# Fitting a nanobody to a DinB family protein

Histidine and tyrosine pose a double problem for a binder: their rings offer surface for packing, but their polar atoms need hydrogen-bond partners once water is displaced. Both occur, among nonpolar side chains, on a mostly helical face of our target, a DinB family protein from Acetobacter. The binder is a 116-residue nanobody, numbered sequentially rather than by an antibody scheme.

Target: MLKDIMIYKKWIDDNAINSLLEAEKDKCQKSIDDIRFWLAHINIVDQIFKAHLSGQKHDYTSTVTHDLPPIQDIIESIHETDQWFIDYAETLDGNNPNKPIDFIFTDGSPGTLTPSEMLTHLLTHGLYHLSVLDQKISEHGYGLKGVLLTTHKKSLSK

Starting nanobody: QVQLQESGGGLVQPGGSLRLSCAASGDISGIIATGWYRQSPGKQRELVATIFFIGETDHVYSVKGRFTISRENAKNAWYLQMNSLKPEDTGVYYCHAFSLFLRNSWGQGTQVTVSS

Modelled complex:
């Protein structure tokens, strides 16, 4: 079910948030900067697709920014968007017809995707960036404590 | 296993253009994102552009509007068109592939030098 996939996305995002908080506690500025940047980027893309899914406009012209929000604001925004996607995915498991949505990518090119394709992309987009990040930050002890679906499923059965 | 081979690097004057190519071979059936990273002297490797299976692209802000990533699925290849090149774009450019199995594959790198 797509709901379970969005719960899995939230779990991955929470692991990255935990690594950020550990790096902040240890004052490891390099790891703080790396994790904060990529979490903010992931959240911007999430917000763009939330706007597409809800039929609303967004003001993003880029998915990256050098004006990063405070760490706590990034965390709160991620929690809000992840919960919104879980709730939205539940409607797709129900009566939502999953109709294709026309939209414009931030580069100005046209796109057409179903809601389920958009949600699946948000998972794989986050996994991509966090997997690359994980290789970099693990050298400093702040690696993610798991990103695989099988690891997530084990944590649920505990 | 995926093998990646870059081509198209070289020396170019500021304001010029280059087109990098990456050819993939081996087990390509799980790839969901392909792209380019670069490493400038004395700096860490950074993302330049990625294209995802659904057509969404990510670009680093410093190349926005100047670089375009594209993919040619029939040839298992992707390209980086680099326009309006600046000395800051100098570095080694690596093609990159990411799979459903969370594997990262890298090419050997191709040198791009922007200098008068």
């Amino acid at each position: 079910m797509l709901k379970d996939i969005m719960i899995y996305k939230k779990w991955i995002d929470d692991n990255a948030i935990n690594s950020l908080l550990e790096a902040e506690k240890d004052k490891c500025q390099k790891s703080i900067d790396d994790i904060r940047f990529w979490l903010a980027h992931i959240n911007i893309v999430d917000q763009i697709f939330k706007a597409h899914l809800s039929g609303q406009k967004h003001d993003y012209t880029s998915t990256v920014t050098h004006d990063l929000p405070p760490i706590q604001d990034i965390i709160e925004s991620i929690h809000e968007t992840d919960q919104w996607f879980i709730d939205y995915a539940e409607t797709l498991d129900g009566n939502n017809p999953n109709k294709p949505i026309d939209f414009i990518f931030t580069d100005g090119s046209p796109g057409t995707l179903t809601p389920s394709e958009m949600l699946t992309h948000l998972l794989t987009h986050g996994l991509y960036h966090l997997s690359v990040l994980d290789q970099k930050i693990s050298e400093h002890g702040y690696g993610l404590k798991g990103v695989l679906l099988t690891t997530h499923k084990k944590s649920l059965s505990k | 296993q995926v093998q990646l081979q870059e081509s198209g690097g070289g020396l170019v004057q500021p304001g010029g253009s280059l087109r990098l190519s990456c050819a993939a071979s081996g087990d390509i059936s799980g790839i969901i994102a392909t792209g380019w990273y670069r490493q400038s002297p004395g700096k860490q490797r950074e993302l330049v552009a990625t294209i995802f299976f659904i057509g969404e692209t990510d670009h680093v802000y410093s190349v926005k509007g100047r670089f375009t990533i594209s993919r040619e699925n029939a040839k298992n290849a992707w390209y980086l068109q680099m326009n309006s090149l600046k000395p800051e774009d100098t570095g080694v450019y690596y093609c990159h592939a990411f799979s459903l199995f969370l594997r990262n594959s890298w090419g050997q790198g191709t040198q791009v030098t922007v200098s008068s």

All structures and effects on binding here are a model's estimates, not measurements. Mutations are always in the nanobody, and each mutant is built from and compared with the incumbent, the best design so far.

## 1. Phe52→Glu

Phe52→Glu is predicted to be severely damaging. In CDR2, Phe52 lies against target His121, His125 and Tyr128, whereas the mutant has no reliable docking position. A charged carboxylate is probably a poor substitute for a flat ring among these aromatic neighbours.

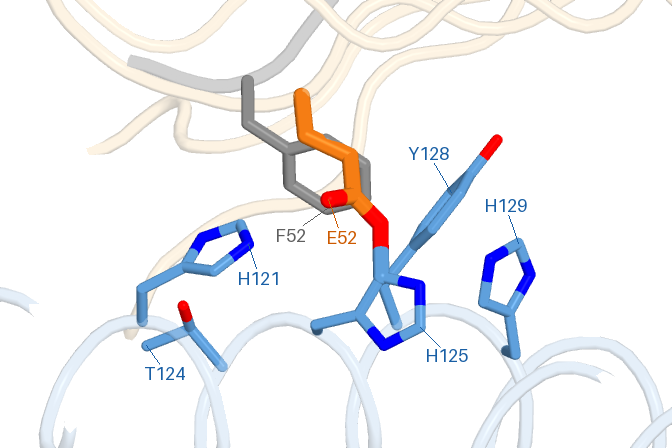
Phe52→Glu near target His121, His125 and Tyr128, with the old side chain gray, the new one orange and target residues blue. Only one of the repeated predictions is pictured each time, with dashes for its possible hydrogen bonds; only those that persist from model to model count as bonds in the text.

## 2. Ile54→Phe + Glu56→Leu

Ile54→Phe + Glu56→Leu is expected to enhance affinity and becomes the incumbent. CDR2 position 54 keeps target Leu113 and exchanges His121 for Glu117 and Thr120. Position 56 loses its hydrogen bond to target His121 but still packs there and on Phe105, adding Phe49 and Leu113. Better nonpolar coverage plausibly helps, though neither mutation can be credited alone.

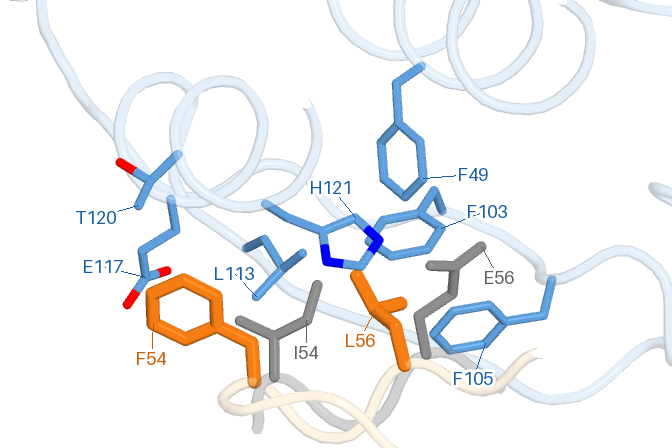
Ile54→Phe + Glu56→Leu near target Phe49, Phe105, Leu113, Glu117 and His121.

## 3. Ile32→Val + Phe52→Tyr + Phe54→Ser + Leu56→Ser

With Ile32→Val + Phe52→Tyr + Phe54→Ser + Leu56→Ser, the modelled interaction gets far weaker, leaving no trustworthy pose. The serines remove much of the surface covering target Leu113 and its neighbours, a likely cost. The added hydroxyl at 52 and the shortening of CDR1 Ile32, which meets target Thr124, cannot be judged separately.

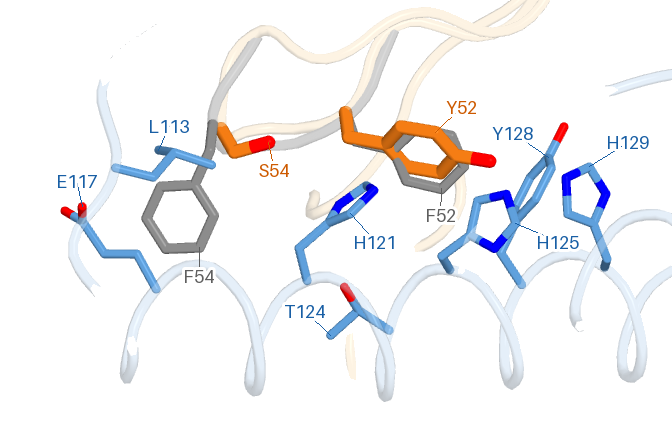
Phe52→Tyr and Phe54→Ser overlaid on the incumbent's pose, near target Leu113, His121 and Tyr128.

## 4. Phe52→Ile

Phe52→Ile underperforms badly in silico, with no dependable placement on the target. Isoleucine is nonpolar, so hydrophobicity alone seems insufficient. Target His121, His125 and Tyr128 probably call for the size and flatness of the phenyl ring.

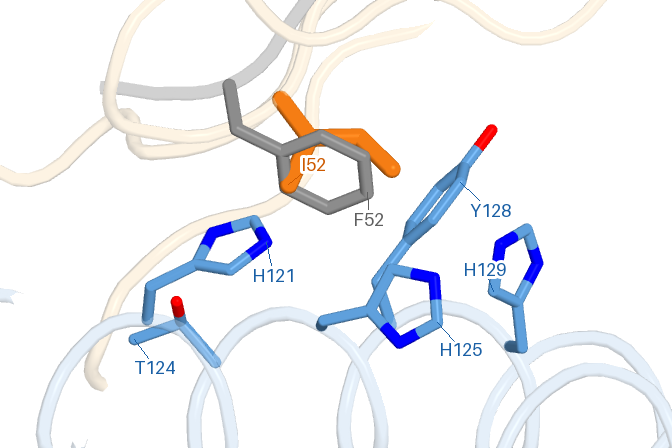
Phe52→Ile beside target His121, His125 and Tyr128.

## 5. Asp58→Glu

Asp58→Glu is predicted to boost binding and is carried forward. Both CDR2 acids hydrogen-bond to target His41, His125 and His129, and the binder's Asn104 actually loses a bond to target Ser131. The contacts therefore do not explain the gain, although an extra methylene may let the carboxylate reach the histidines more comfortably.

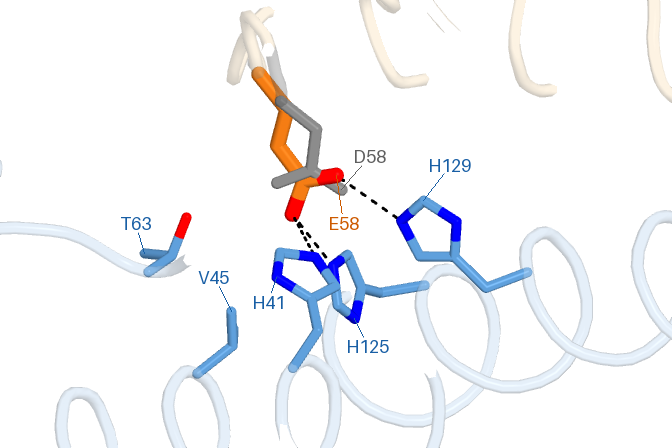
Asp58→Glu beside target His41, His125 and His129.

## 6. Phe52→Ile + Glu58→Tyr

Phe52→Ile + Glu58→Tyr is expected to reduce affinity sharply, and the docking becomes uncertain. Tyrosine removes the carboxylate serving the target's histidine cluster, but Ile52 was already very costly alone, so we learn little about position 58.

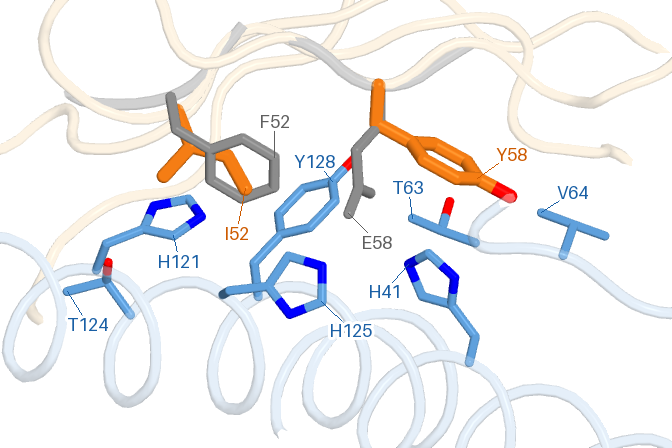
Phe52→Ile + Glu58→Tyr overlaid on the incumbent's pose, near target His41, His125 and Tyr128.

## 7. Glu58→Val + Phe98→Gly + Leu102→Asp + Asn104→Gln

Glu58→Val + Phe98→Gly + Leu102→Asp + Asn104→Gln is predicted to be highly damaging, and no convincing complex emerges. Valine cannot hydrogen-bond to the histidines. In CDR3, glycine removes the ring covering target Leu127, Tyr128 and Ser131, while aspartate puts charge where leucine met target Leu127, Val147 and Leu148. Any of these could contribute.

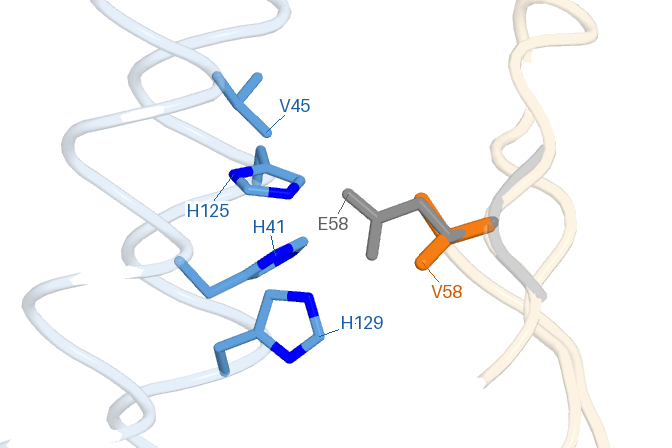
Glu58→Val overlaid on the incumbent's pose, near target His41, His125 and His129.

## 8. Leu56→Met + Phe101→Leu

Leu56→Met + Phe101→Leu outperforms the incumbent in silico and replaces it. Met56 retains target Phe105, Leu113 and His121 but loses Phe49, while the binder's Phe54 gains His121. In CDR3, Leu101 grazes target Leu148, where phenylalanine had no lasting contact. Flexible methionine may ease CDR2 packing, but either mutation could be responsible.

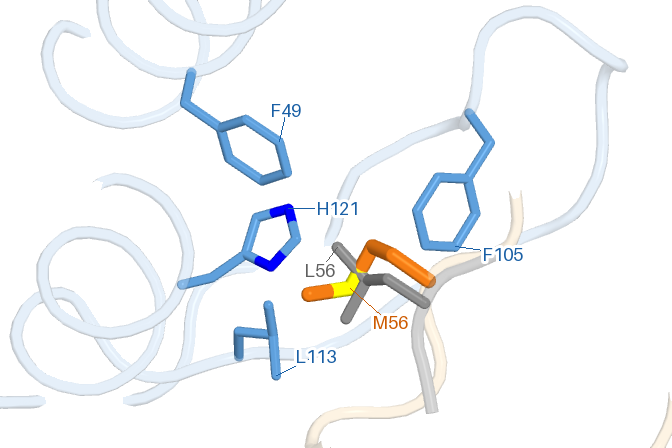
Leu56→Met near target Phe49, Phe105, Leu113 and His121.

## 9. Ile32→Tyr + Phe54→Gly + Glu58→Asp + Phe98→Trp

Ile32→Tyr + Phe54→Gly + Glu58→Asp + Phe98→Trp is predicted to diminish binding greatly, with no credible pose. Asp58 worked in earlier models, so suspicion falls elsewhere. Glycine abandons the packing on target Glu117, Thr120 and His121, and the larger rings at 32 and 98 may crowd the helix bearing target Thr124 and Tyr128.

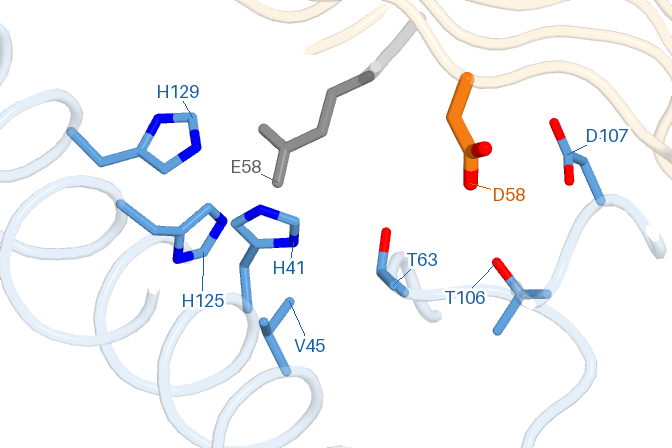
Glu58→Asp near target His41, His125 and His129.

## 10. Leu100→Ile

Leu100→Ile is predicted to be tolerated, with essentially no change, so the incumbent stays. This CDR3 leucine only brushes target Leu127, and isoleucine adds an equally faint touch on Thr124. Exchanging isomers at so marginal a contact apparently matters little.

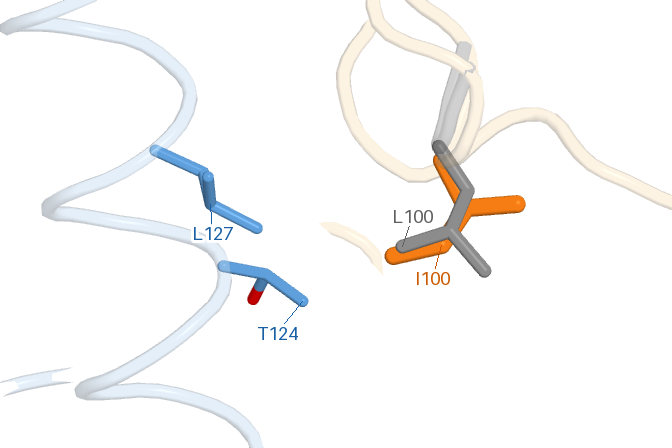
Leu100→Ile near target Thr124 and Leu127.

## 11. Ile32→Val + Leu100→Ile + Arg103→Gly + Asn104→Leu

Ile32→Val + Leu100→Ile + Arg103→Gly + Asn104→Leu is predicted to be advantageous, and all four are kept. Val32 still meets target Thr124, while Ile100 and Gly103 make only glancing contacts. Where Asn104 skimmed target Gln135, leucine packs against Ser131, Val132 and Gln135, a plausible but unisolated source of the gain.

Nearby, framework Trp106 gains a hydrogen bond to target Gln135. The binder's His96 gains one to target Tyr128, while framework Tyr37 loses its bond there and packs on target Val132.

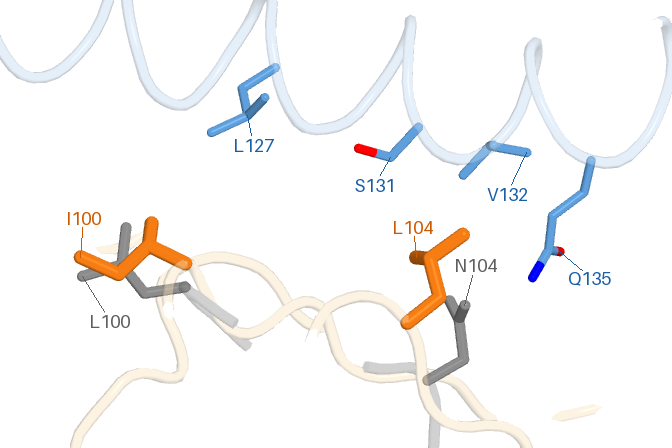
Asn104→Leu and Leu100→Ile near target Leu127, Ser131, Val132 and Gln135.

## 12. Glu58→Thr + His96→Tyr + Gly103→Tyr + Leu104→Tyr

For Glu58→Thr + His96→Tyr + Gly103→Tyr + Leu104→Tyr, the modelled interaction gets much weaker and the binder's position is unresolved. Threonine is short and neutral, probably unable to bridge the target histidines. Three tyrosines may also overfill the CDR3 contact around target Tyr128 and Val132.

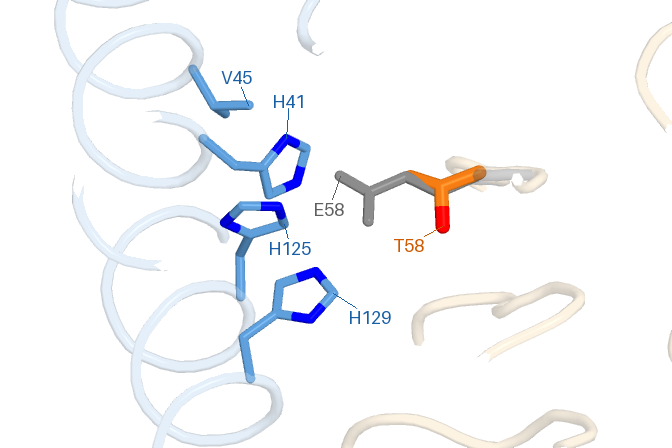
Glu58→Thr overlaid on the incumbent's pose, near target His41, His125 and His129.

## 13. Ala33→Ser + Leu101→Tyr

Ala33→Ser + Leu101→Tyr is expected to reduce affinity and is dropped. CDR1 position 33 still rests on target Tyr128, and Tyr101 lightly touches target Leu149 as well as Leu148. These contacts offer no clear explanation, though burying a serine hydroxyl without a partner could be costly.

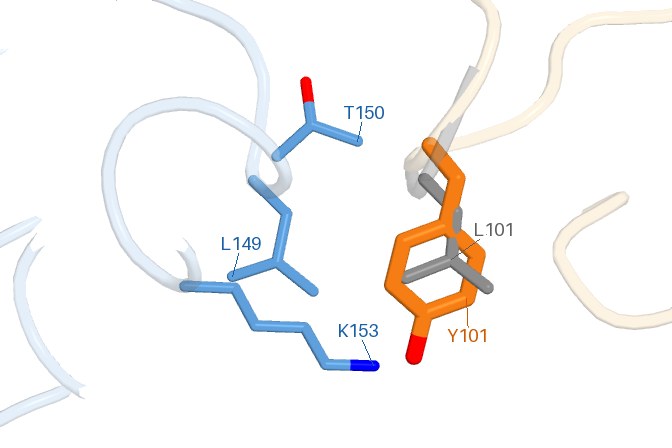
Leu101→Tyr near target Leu149, Thr150 and Lys153.

## 14. Phe54→Lys + Met56→Gly + Glu58→Val + His96→Ile

Phe54→Lys + Met56→Gly + Glu58→Val + His96→Ile underperforms by a wide margin in silico and yields no settled pose. Glycine uncovers target Phe105 and Leu113, and lysine replaces the ring against target Glu117 and Thr120. Val58 and Ile96 cannot hydrogen-bond to the target histidines and Tyr128, respectively. The blame cannot be divided.

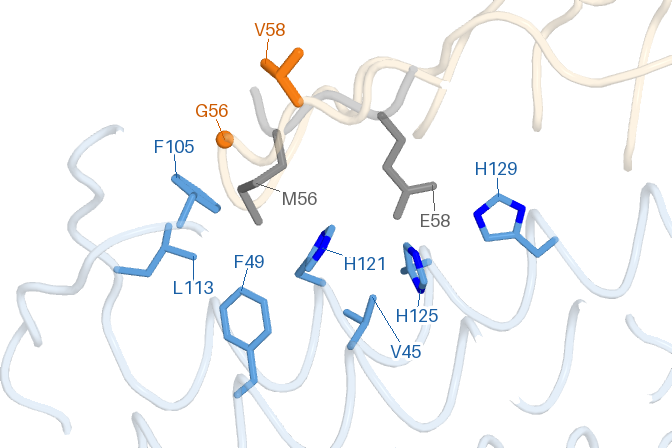
Glu58→Val and Met56→Gly overlaid on the incumbent's pose, near target Phe105, Leu113, His125 and His129.

## 15. Phe54→Thr + Leu104→Asn

Phe54→Thr + Leu104→Asn is predicted to diminish binding and is not kept. Thr54 trades target Glu117 and Thr120 for Leu113 and His121, hydrogen-bonding to the latter. Asn104 bonds to target Ser131 but gives up leucine's packing. Binder His96 and Trp106 lose their hydrogen bonds, while Tyr37 regains its own. The new polar contacts seemingly fail to repay these losses.

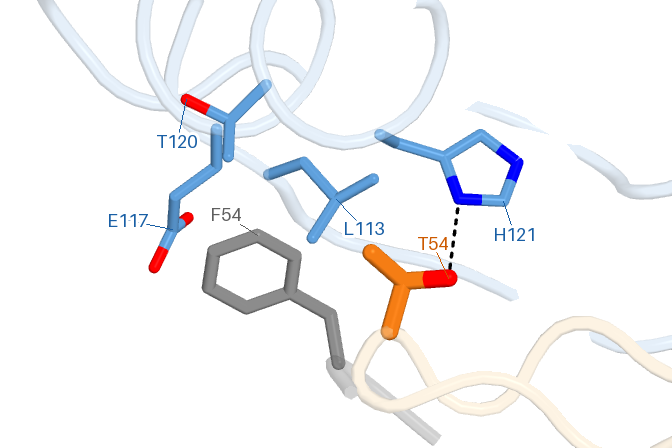
Phe54→Thr near target Leu113, Glu117, Thr120 and His121.

## 16. Val32→Ser + Thr50→Phe + His96→Met + Ile100→Trp

Val32→Ser + Thr50→Phe + His96→Met + Ile100→Trp is expected to reduce affinity drastically, with no well-defined complex. CDR2 Thr50 and CDR3 His96 both pack on and hydrogen-bond to target Tyr128. Their replacements probably strand its hydroxyl, although the mutations at 32 and 100 may also contribute.

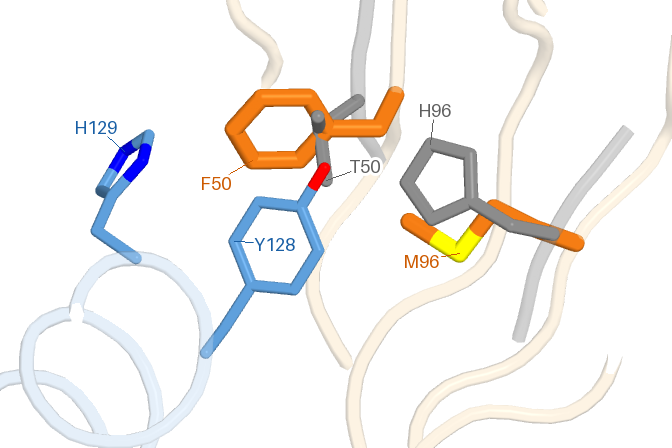
Thr50→Phe and His96→Met near target Tyr128 and His129.

## What this target wants

Mutant 11 is the best design overall, far outperforming the start in silico with a confidently modelled interface. It carries Ile32→Val + Ile54→Phe + Glu56→Met + Asp58→Glu + Leu100→Ile + Phe101→Leu + Arg103→Gly + Asn104→Leu.

Final nanobody: QVQLQESGGGLVQPGGSLRLSCAASGDISGIVATGWYRQSPGKQRELVATIFFFGMTEHVYSVKGRFTISRENAKNAWYLQMNSLKPEDTGVYYCHAFSILLGLSWGQGTQVTVSS

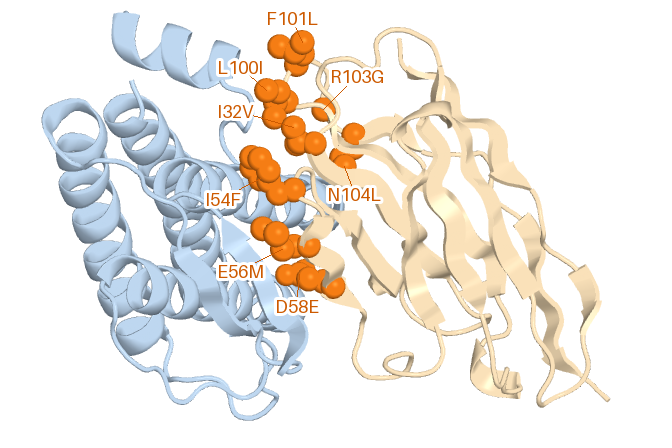
The final complex, with the target pale blue, the binder pale orange and side chains that differ from the start as orange spheres.

The predictions favor a polar anchor flanked by nonpolar packing. Single mutations give the clearest evidence: phenylalanine at binder position 52 against target His121, His125 and Tyr128, and glutamate over aspartate at 58 for target His41, His125 and His129.

Combined mutations suggest the rest. The models favor hydrophobic side chains at 54 and 56, the latter covering target Phe105 and Leu113, and leucine at 104 against target Val132. Around target Tyr128, they retain the binder's hydrogen-bonding Thr50 and His96, along with Ala33 and Phe98, while a modest aliphatic residue at 32 suits target Thr124.

They argue against removing the ring at 52 and, less directly, against losing the acid at 58, shrinking the hydrophobic contacts, or crowding target Tyr128 and depriving it of hydrogen-bond partners.